Student: The target is a dehydrogenase from Oceanospirillaceae, possibly a single domain of it: MTDFYTYHLNLMKLAYNNLIKQPPFNDPAISADDAEFLEQFEALTKGFEKNETWAYEEGQLILSRLVRAYPHLVHLVARDLFWLFGGDCLHHMADEELERFAELDEARAEAERKGEPFDYLSERTRRFN

The starting design is a 63-residue minibinder: SREEVEAVYMEARIVIYGQLDADLDAALESGEATQEDYFQIKLDYIQSLREAKADYEEALAAL

This is the structural model for those sequences.
């Protein structure tokens, strides 16, 4: 069983590990701005791990910066994270994708209300095929 | 006409996009928005899209 928190935390760690392997982040002469982006992404991961409320605002800002400044790397970040943090990125997600994420989160909320466990990974996999 | 139905649908979606942006801006400016607040904003957006699509499909069926 993989809960909502663990599922998304693992996706954030995976995204970070993939990003650091790519230009401009893999350059020994990395710019201060590019290094700051990586530091912000790592700090976001730690804040989300601690369930800090500021993580949602910061996640929106970081993903927006990814799309604008590093469009060639957007495919390395799971769509789940764009849904999770939302923001202006939601405009660019397909309707059927948005619907599946909404249904998944509605199901999670219902299970929580009933006090029932919710295997997020299994439900996500089933709904996205 | 089909062209008029498509235009109404596209205009509705533009309004919905604007509402999402307004709701997100308000939440960020408040400095107090929680995970549940952002979750509700996203669900309201999706529900608006669902309603616009239902109206669109109803209008197409009436042609």
């Amino acid at each position: 069983m993989t809960d909502f928190y663990t599922y998304h935390l693992n996706l954030m760690k995976l995204a970070y590990n993939n990003l650091i392997k790519q230009p401009p982040f893999n350059d020994p002469a990395i710019s201060a701005d590019d290094a700051e982006f990586l530091e912000q992404f790592e700090a976001l991961t730690k804040g989300f791990e601690k369930n800090e409320t500021w993580a949602y605002e910061e996640g929106q800002l970081i993903l927006s910066r990814l799309v604008r400044a590093y469009p060639h790397l957007v495919h390395l970040v799971a769509r789940d994270l764009f849904w999770l943090f939302g923001g202006d990125c939601l405009h660019h997600m397909a309707d059927e994708e948005l619907e599946r994420f909404a249904e998944l989160d509605e199901a999670r909320a219902e299970a929580e209300r009933k006090g029932e466990p919710f295997d997020y990974l299994s439900e996500r996999t089933r709904r996205f095929n | 006409s089909r062209e008029e139905v498509e235009a109404v649908y596209m205009e509705a979606r533009i309004v919905i996009y604007g509402q999402l942006d307004a709701d997100l801006d308000a939440a960020l400016e408040s400095g107090e928005a929680t995970q549940e607040d952002y979750f509700q904003i996203k669900l309201d957006y999706i529900q608006s899209l669902r309603e616009a699509k239902a109206d669109y499909e109803e209008a197409l069926a009436a042609l």

How does it sit on the target?

Tutor: All structures and outcomes here come from computation, not from experiment. Two binder helices lie against a mostly helical site. On helix 1, Arg13 forms a salt bridge with target Asp95, while Tyr17 and Asp21 meet target His91. Leu20, Leu24 and Leu28 touch target Leu90, Gly87 and Glu57, respectively.

On helix 2, Gln35 and Tyr38 rest against target Tyr56, and Lys42 and Ile46 both reach target Trp83. Phe39, Leu43 and Arg50 follow the target's stretch from Glu99 to Glu106.

Student: The first round is K42F. What does the lysine touch, and what happens?

Tutor: Binder Lys42 hydrogen-bonds to the backbone of target Trp83 and Leu84, and lies against Trp83 and Leu90. With phenylalanine, predicted binding is greatly reduced. The binder cannot be placed reliably, so there are no new contacts to read, but losing those hydrogen bonds is a likely cause.

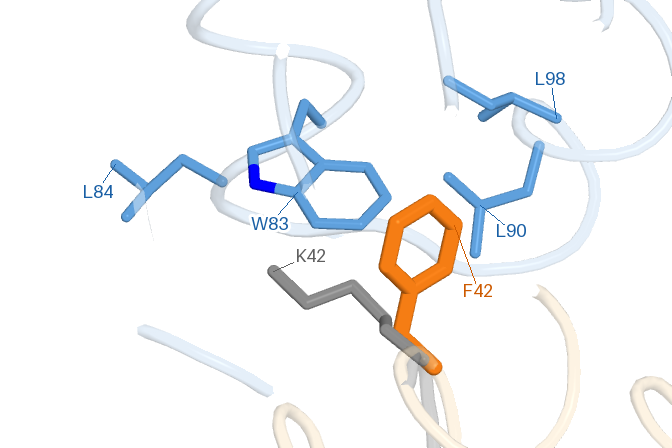
K42F is overlaid on the starting pose near target Trp83, Leu84 and Leu90, with the old side chain gray, the new one orange and target residues blue. Throughout, dashed lines are the polar contacts of just the one model drawn; the text follows the consensus of the predictions, so the two can differ.

Student: What about I46N, one turn along?

Tutor: Binder Ile46 sits among target Trp83, Leu98 and Ala102. The variant is a far poorer predicted binder, and its position on the target is uncertain. A polar amide is probably costly to bury in this hydrophobic patch.

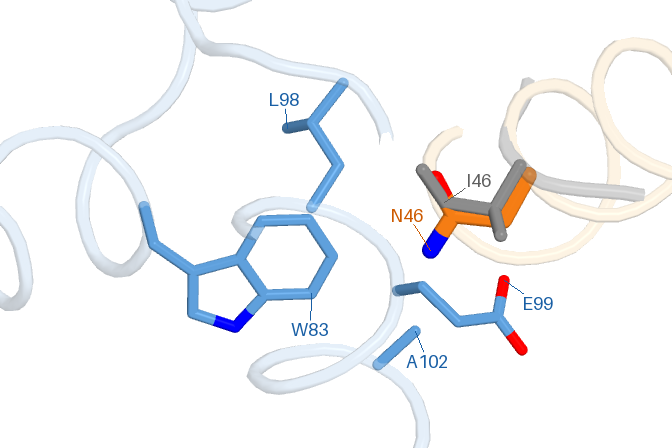
I46N is overlaid on the starting pose beside target Trp83, Leu98 and Ala102.

Student: How does L24Y fare on helix 1?

Tutor: Binder Leu24 touches Gly87 in a target loop. Predicted binding is improved, so this variant becomes the parent sequence, the one that further substitutions build on. Tyr24 covers both target Gly86 and Gly87, and binder Tyr45 gains contact with target Leu90. Glycines leave the backbone exposed, which may suit a flat ring.

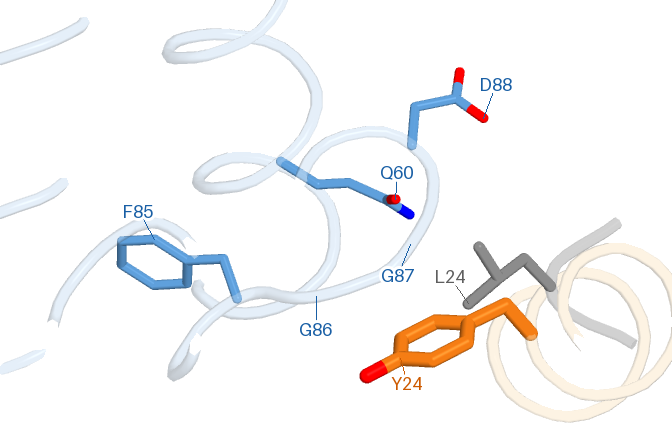
L24Y is shown with target Gln60, Gly86 and Gly87.

Student: And L28N?

Tutor: Binder Leu28 leans on target Glu57. The modelled interface improves, and the parent sequence now carries L24Y/L28N. Asn28 keeps that contact and adds a hydrogen bond to target Gln60, while binder Tyr24 reaches target Gln60 and Leu90. Although some helix 2 contacts are lost, an amide seems to match this polar spot better than leucine does.

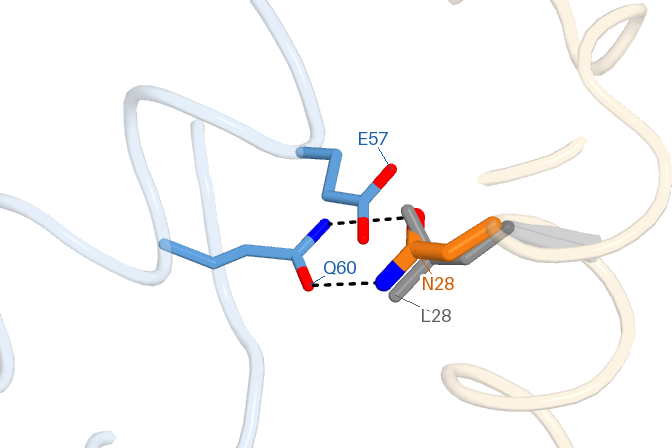
L28N appears beside target Glu57 and Gln60.

Student: What does R13F do?

Tutor: Binder Arg13 pairs with target Asp95. The substitution gives a poorer predicted binder and is not kept. Phe13 finds no lasting partner on the target, so the salt bridge is apparently given up with nothing to replace it locally.

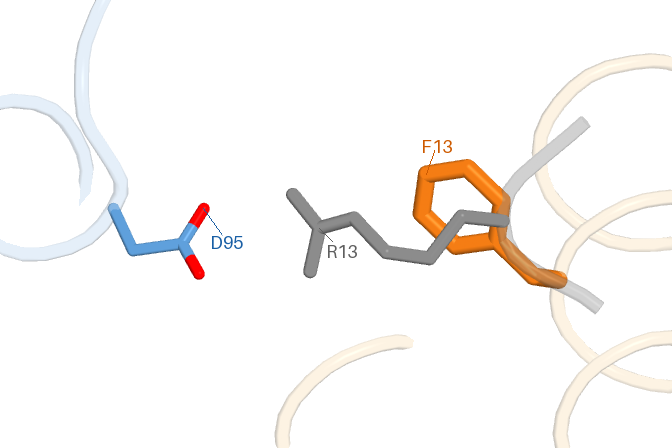
R13F is drawn with target Asp95.

Student: How about Y38V?

Tutor: Binder Tyr38 lies against target Tyr56. Predicted binding is reduced. Val38 only grazes target Tyr56, Leu84 and Phe85, suggesting that it is too short to fill the space the ring occupies.

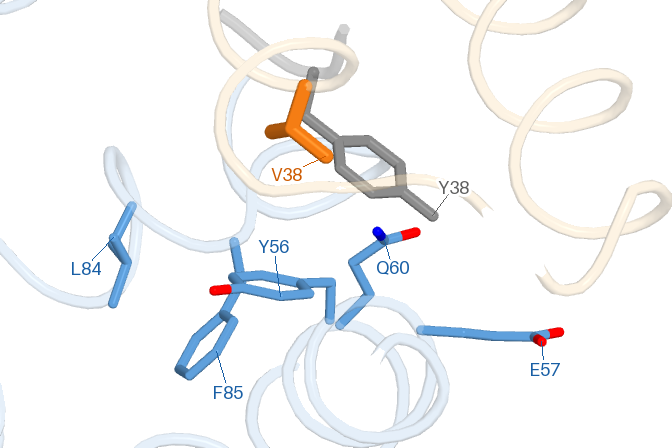
Y38V is shown among target Tyr56, Leu84 and Phe85.

Student: What happens in the round with K42I?

Tutor: In the parent sequence, Lys42 still bonds to the backbone of target Trp83 and Leu84. The modelled interface deteriorates sharply. Ile42 keeps contact with target Trp83 and Leu90, but its side chain cannot donate hydrogen bonds. This suggests that the lysine's charged tip supplies something hydrophobic contact alone cannot.

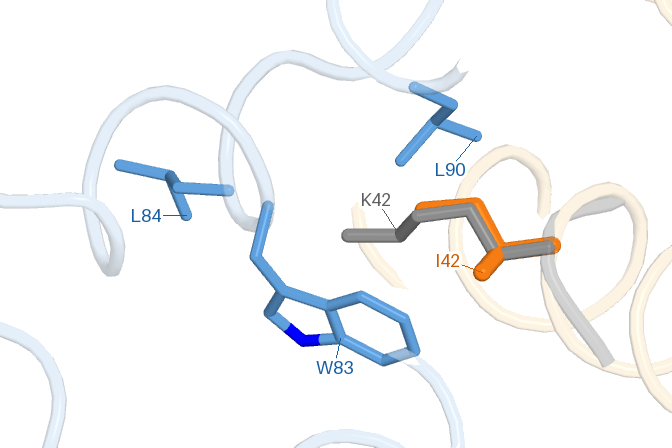
K42I appears with target Trp83, Leu84 and Leu90.

Student: What is the effect of L20F?

Tutor: Binder Leu20 meets target Leu90. Predicted binding is essentially unchanged, so leucine stays. Phe20 touches target Gly87 as well as Leu90, while binder Tyr24 trades target Leu90 for Phe85. The larger hydrophobic group seems to fit without a net benefit.

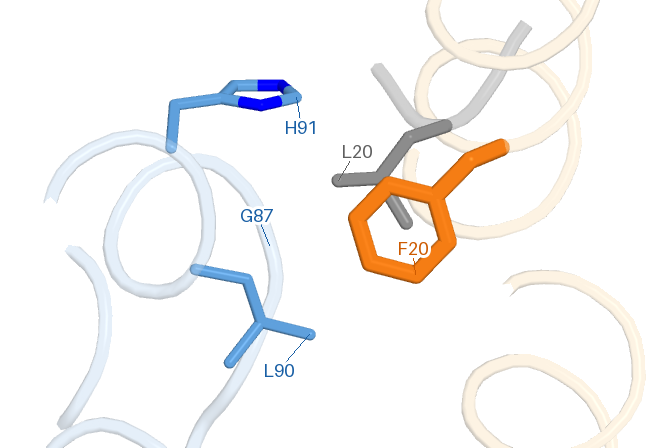
L20F is drawn near target Gly87, Leu90 and His91.

Student: And L49H, on helix 2?

Tutor: Binder Leu49 only brushes target Asp95 and Leu98. The variant is neither a better nor a poorer predicted binder, and is not carried forward. His49 settles against target Asp95, but this peripheral contact appears to add little.

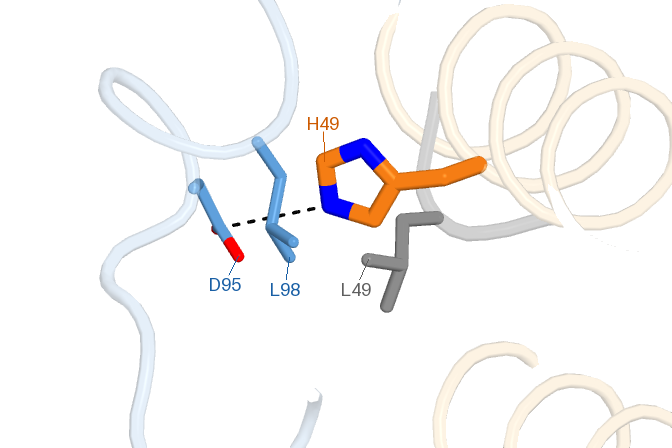
L49H is shown beside target Asp95 and Leu98.

Student: How does R50N turn out?

Tutor: In the parent sequence, Arg50 lies along target Glu99 and forms a salt bridge with it. The modelled interface holds about level, and arginine is retained. Asn50 hydrogen-bonds to the same glutamate, which may make up for the missing charge pair.

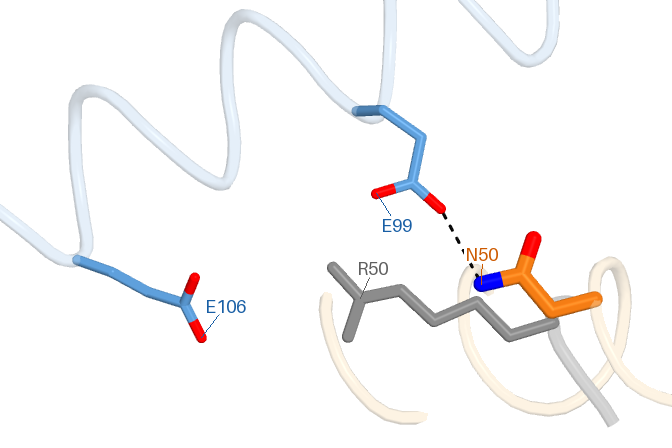
R50N appears with target Glu99 and Glu106.

Student: What about L20H?

Tutor: Binder Leu20 provides a hydrophobic partner for target Leu90. Predicted binding is strongly reduced. His20 touches target Gly87 instead, and binder Asn28 loses its hydrogen bond to target Gln60. Since phenylalanine is tolerated here, histidine's polarity is a likelier problem than its ring shape.

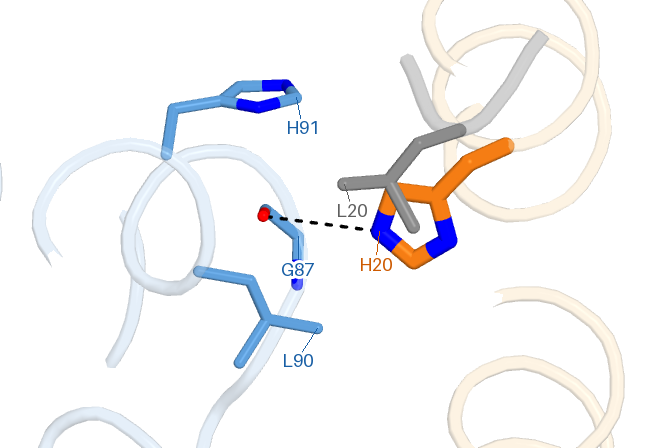
L20H is shown with target Gly87, Leu90 and His91.

Student: What comes of L49N?

Tutor: Binder Leu49 is at the fringe of target Asp95 and Leu98. Predicted binding is about the same, and the parent sequence stands. Asn49 makes no consistent contact with the target. Together with the histidine result, that suggests this position contributes little.

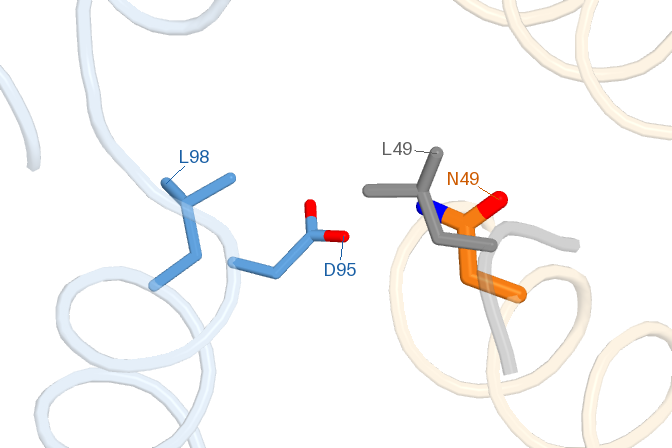
L49N is drawn beside target Asp95 and Leu98.

Student: And K42W?

Tutor: Binder Lys42 runs past target Trp83 and Leu90 to make its backbone hydrogen bonds. Tryptophan gives a much poorer predicted binder, for which no dependable bound arrangement emerges. The bulky indole probably cannot reproduce the bonding of a slender, flexible lysine.

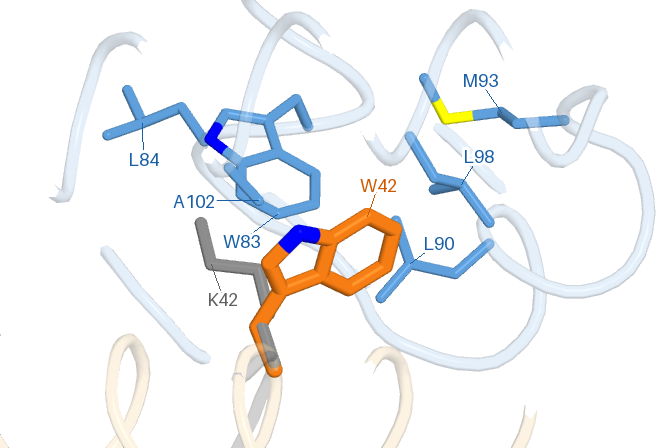
K42W is overlaid on the parent's pose among target Trp83, Leu84, Leu90 and Leu98.

Student: What does A33Q do in the binder's loop?

Tutor: Binder Ala33 has only glancing contact with target Thr53. The modelled interface is about as good as before, so alanine remains. Gln33 merely skims target Glu57, and is probably too far out to matter.

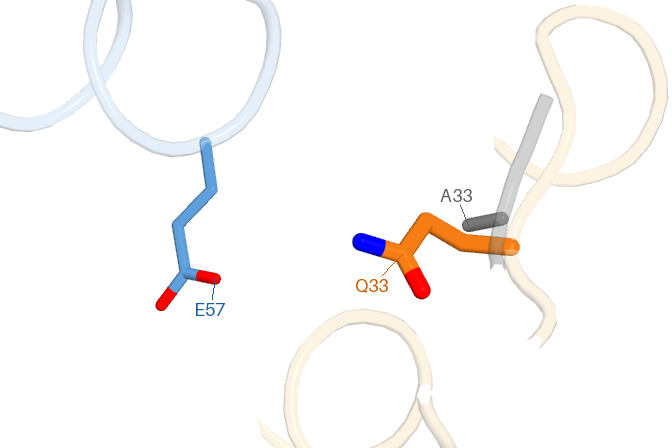
A33Q is shown near target Glu57.

Student: How does the round with Y45F go?

Tutor: Binder Tyr45 lightly touches target Leu90, His91 and Leu98. The variant is a better predicted binder, and Y45F joins the parent sequence. Phe45 nestles against target Leu90 and Leu98, and binder Arg50 regains a salt bridge with target Glu106, though binder Tyr24 leaves target Leu90. Removing the hydroxyl plausibly lets the ring sit closer to the leucines without burying a polar group.

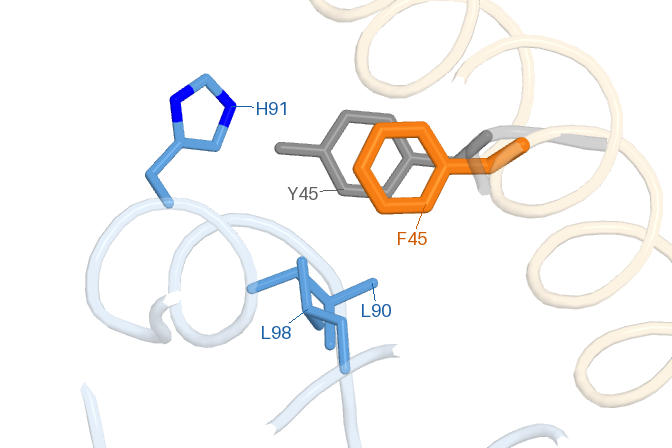
Y45F appears with target Leu90, His91 and Leu98.

Student: What does K42F do in this parent sequence?

Tutor: Binder Lys42 holds the same bonds to the backbone of target Trp83 and Leu84. Predicted binding is reduced, and lysine stays. This time Phe42 finds a place among target Trp83, Leu90, Leu98, Phe101 and Ala102, while binder Phe45 loses target Leu90. Even that broad contact apparently fails to repay the lost hydrogen bonds. The drop is smaller than in the first round, but the backgrounds differ by L24Y/L28N/Y45F, so no single substitution can be credited.

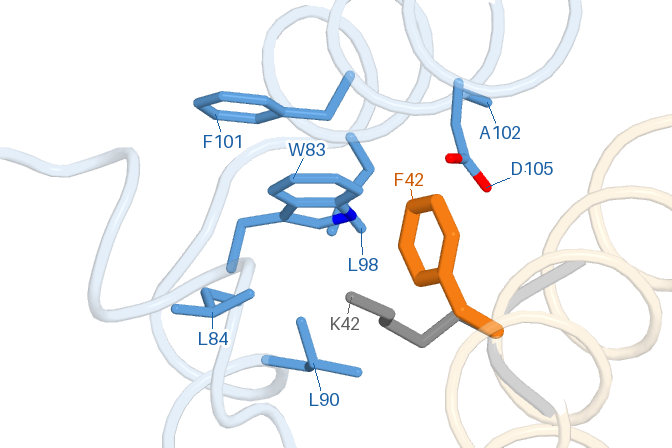
K42F is drawn among target Trp83, Leu90, Leu98, Phe101 and Ala102.

Student: Which design ranks highest overall?

Tutor: The L24Y/L28N/Y45F variant, a far better predicted binder than the start, with a confidently modelled interface: SREEVEAVYMEARIVIYGQLDADYDAANESGEATQEDYFQIKLDFIQSLREAKADYEEALAAL

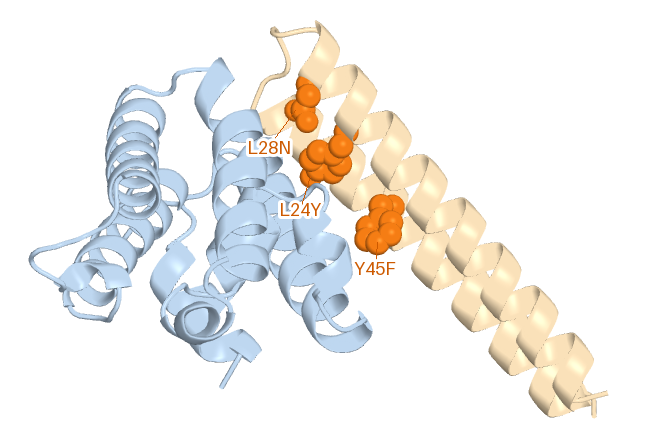
The whole complex shows the target in pale blue and the binder in pale orange, with the side chains changed by L24Y/L28N/Y45F as orange spheres.

Student: So what does this target want from a binder?

Tutor: The predictions favor binder Lys42 bonding to the backbone of target Trp83 and Leu84, with hydrophobic side chains nearby. These are Ile46 against target Trp83, Leu98 and Ala102, Phe45 against target Leu90 and Leu98, and leucine or phenylalanine at binder position 20.

Around that core, they favor tyrosine at binder position 24 for the target's glycine loop and at 38 for target Tyr56. Polar partners suit the edges, with binder Asn28 facing target Gln60 and binder Arg13 facing target Asp95. Binder positions 33, 49 and 50 tolerate the substitutions tried.

They disfavor polar replacements at binder positions 20 and 46, shrinking Tyr38, giving up the Arg13 salt bridge, and trading Lys42 for a hydrophobic residue, even one that touches more of the target.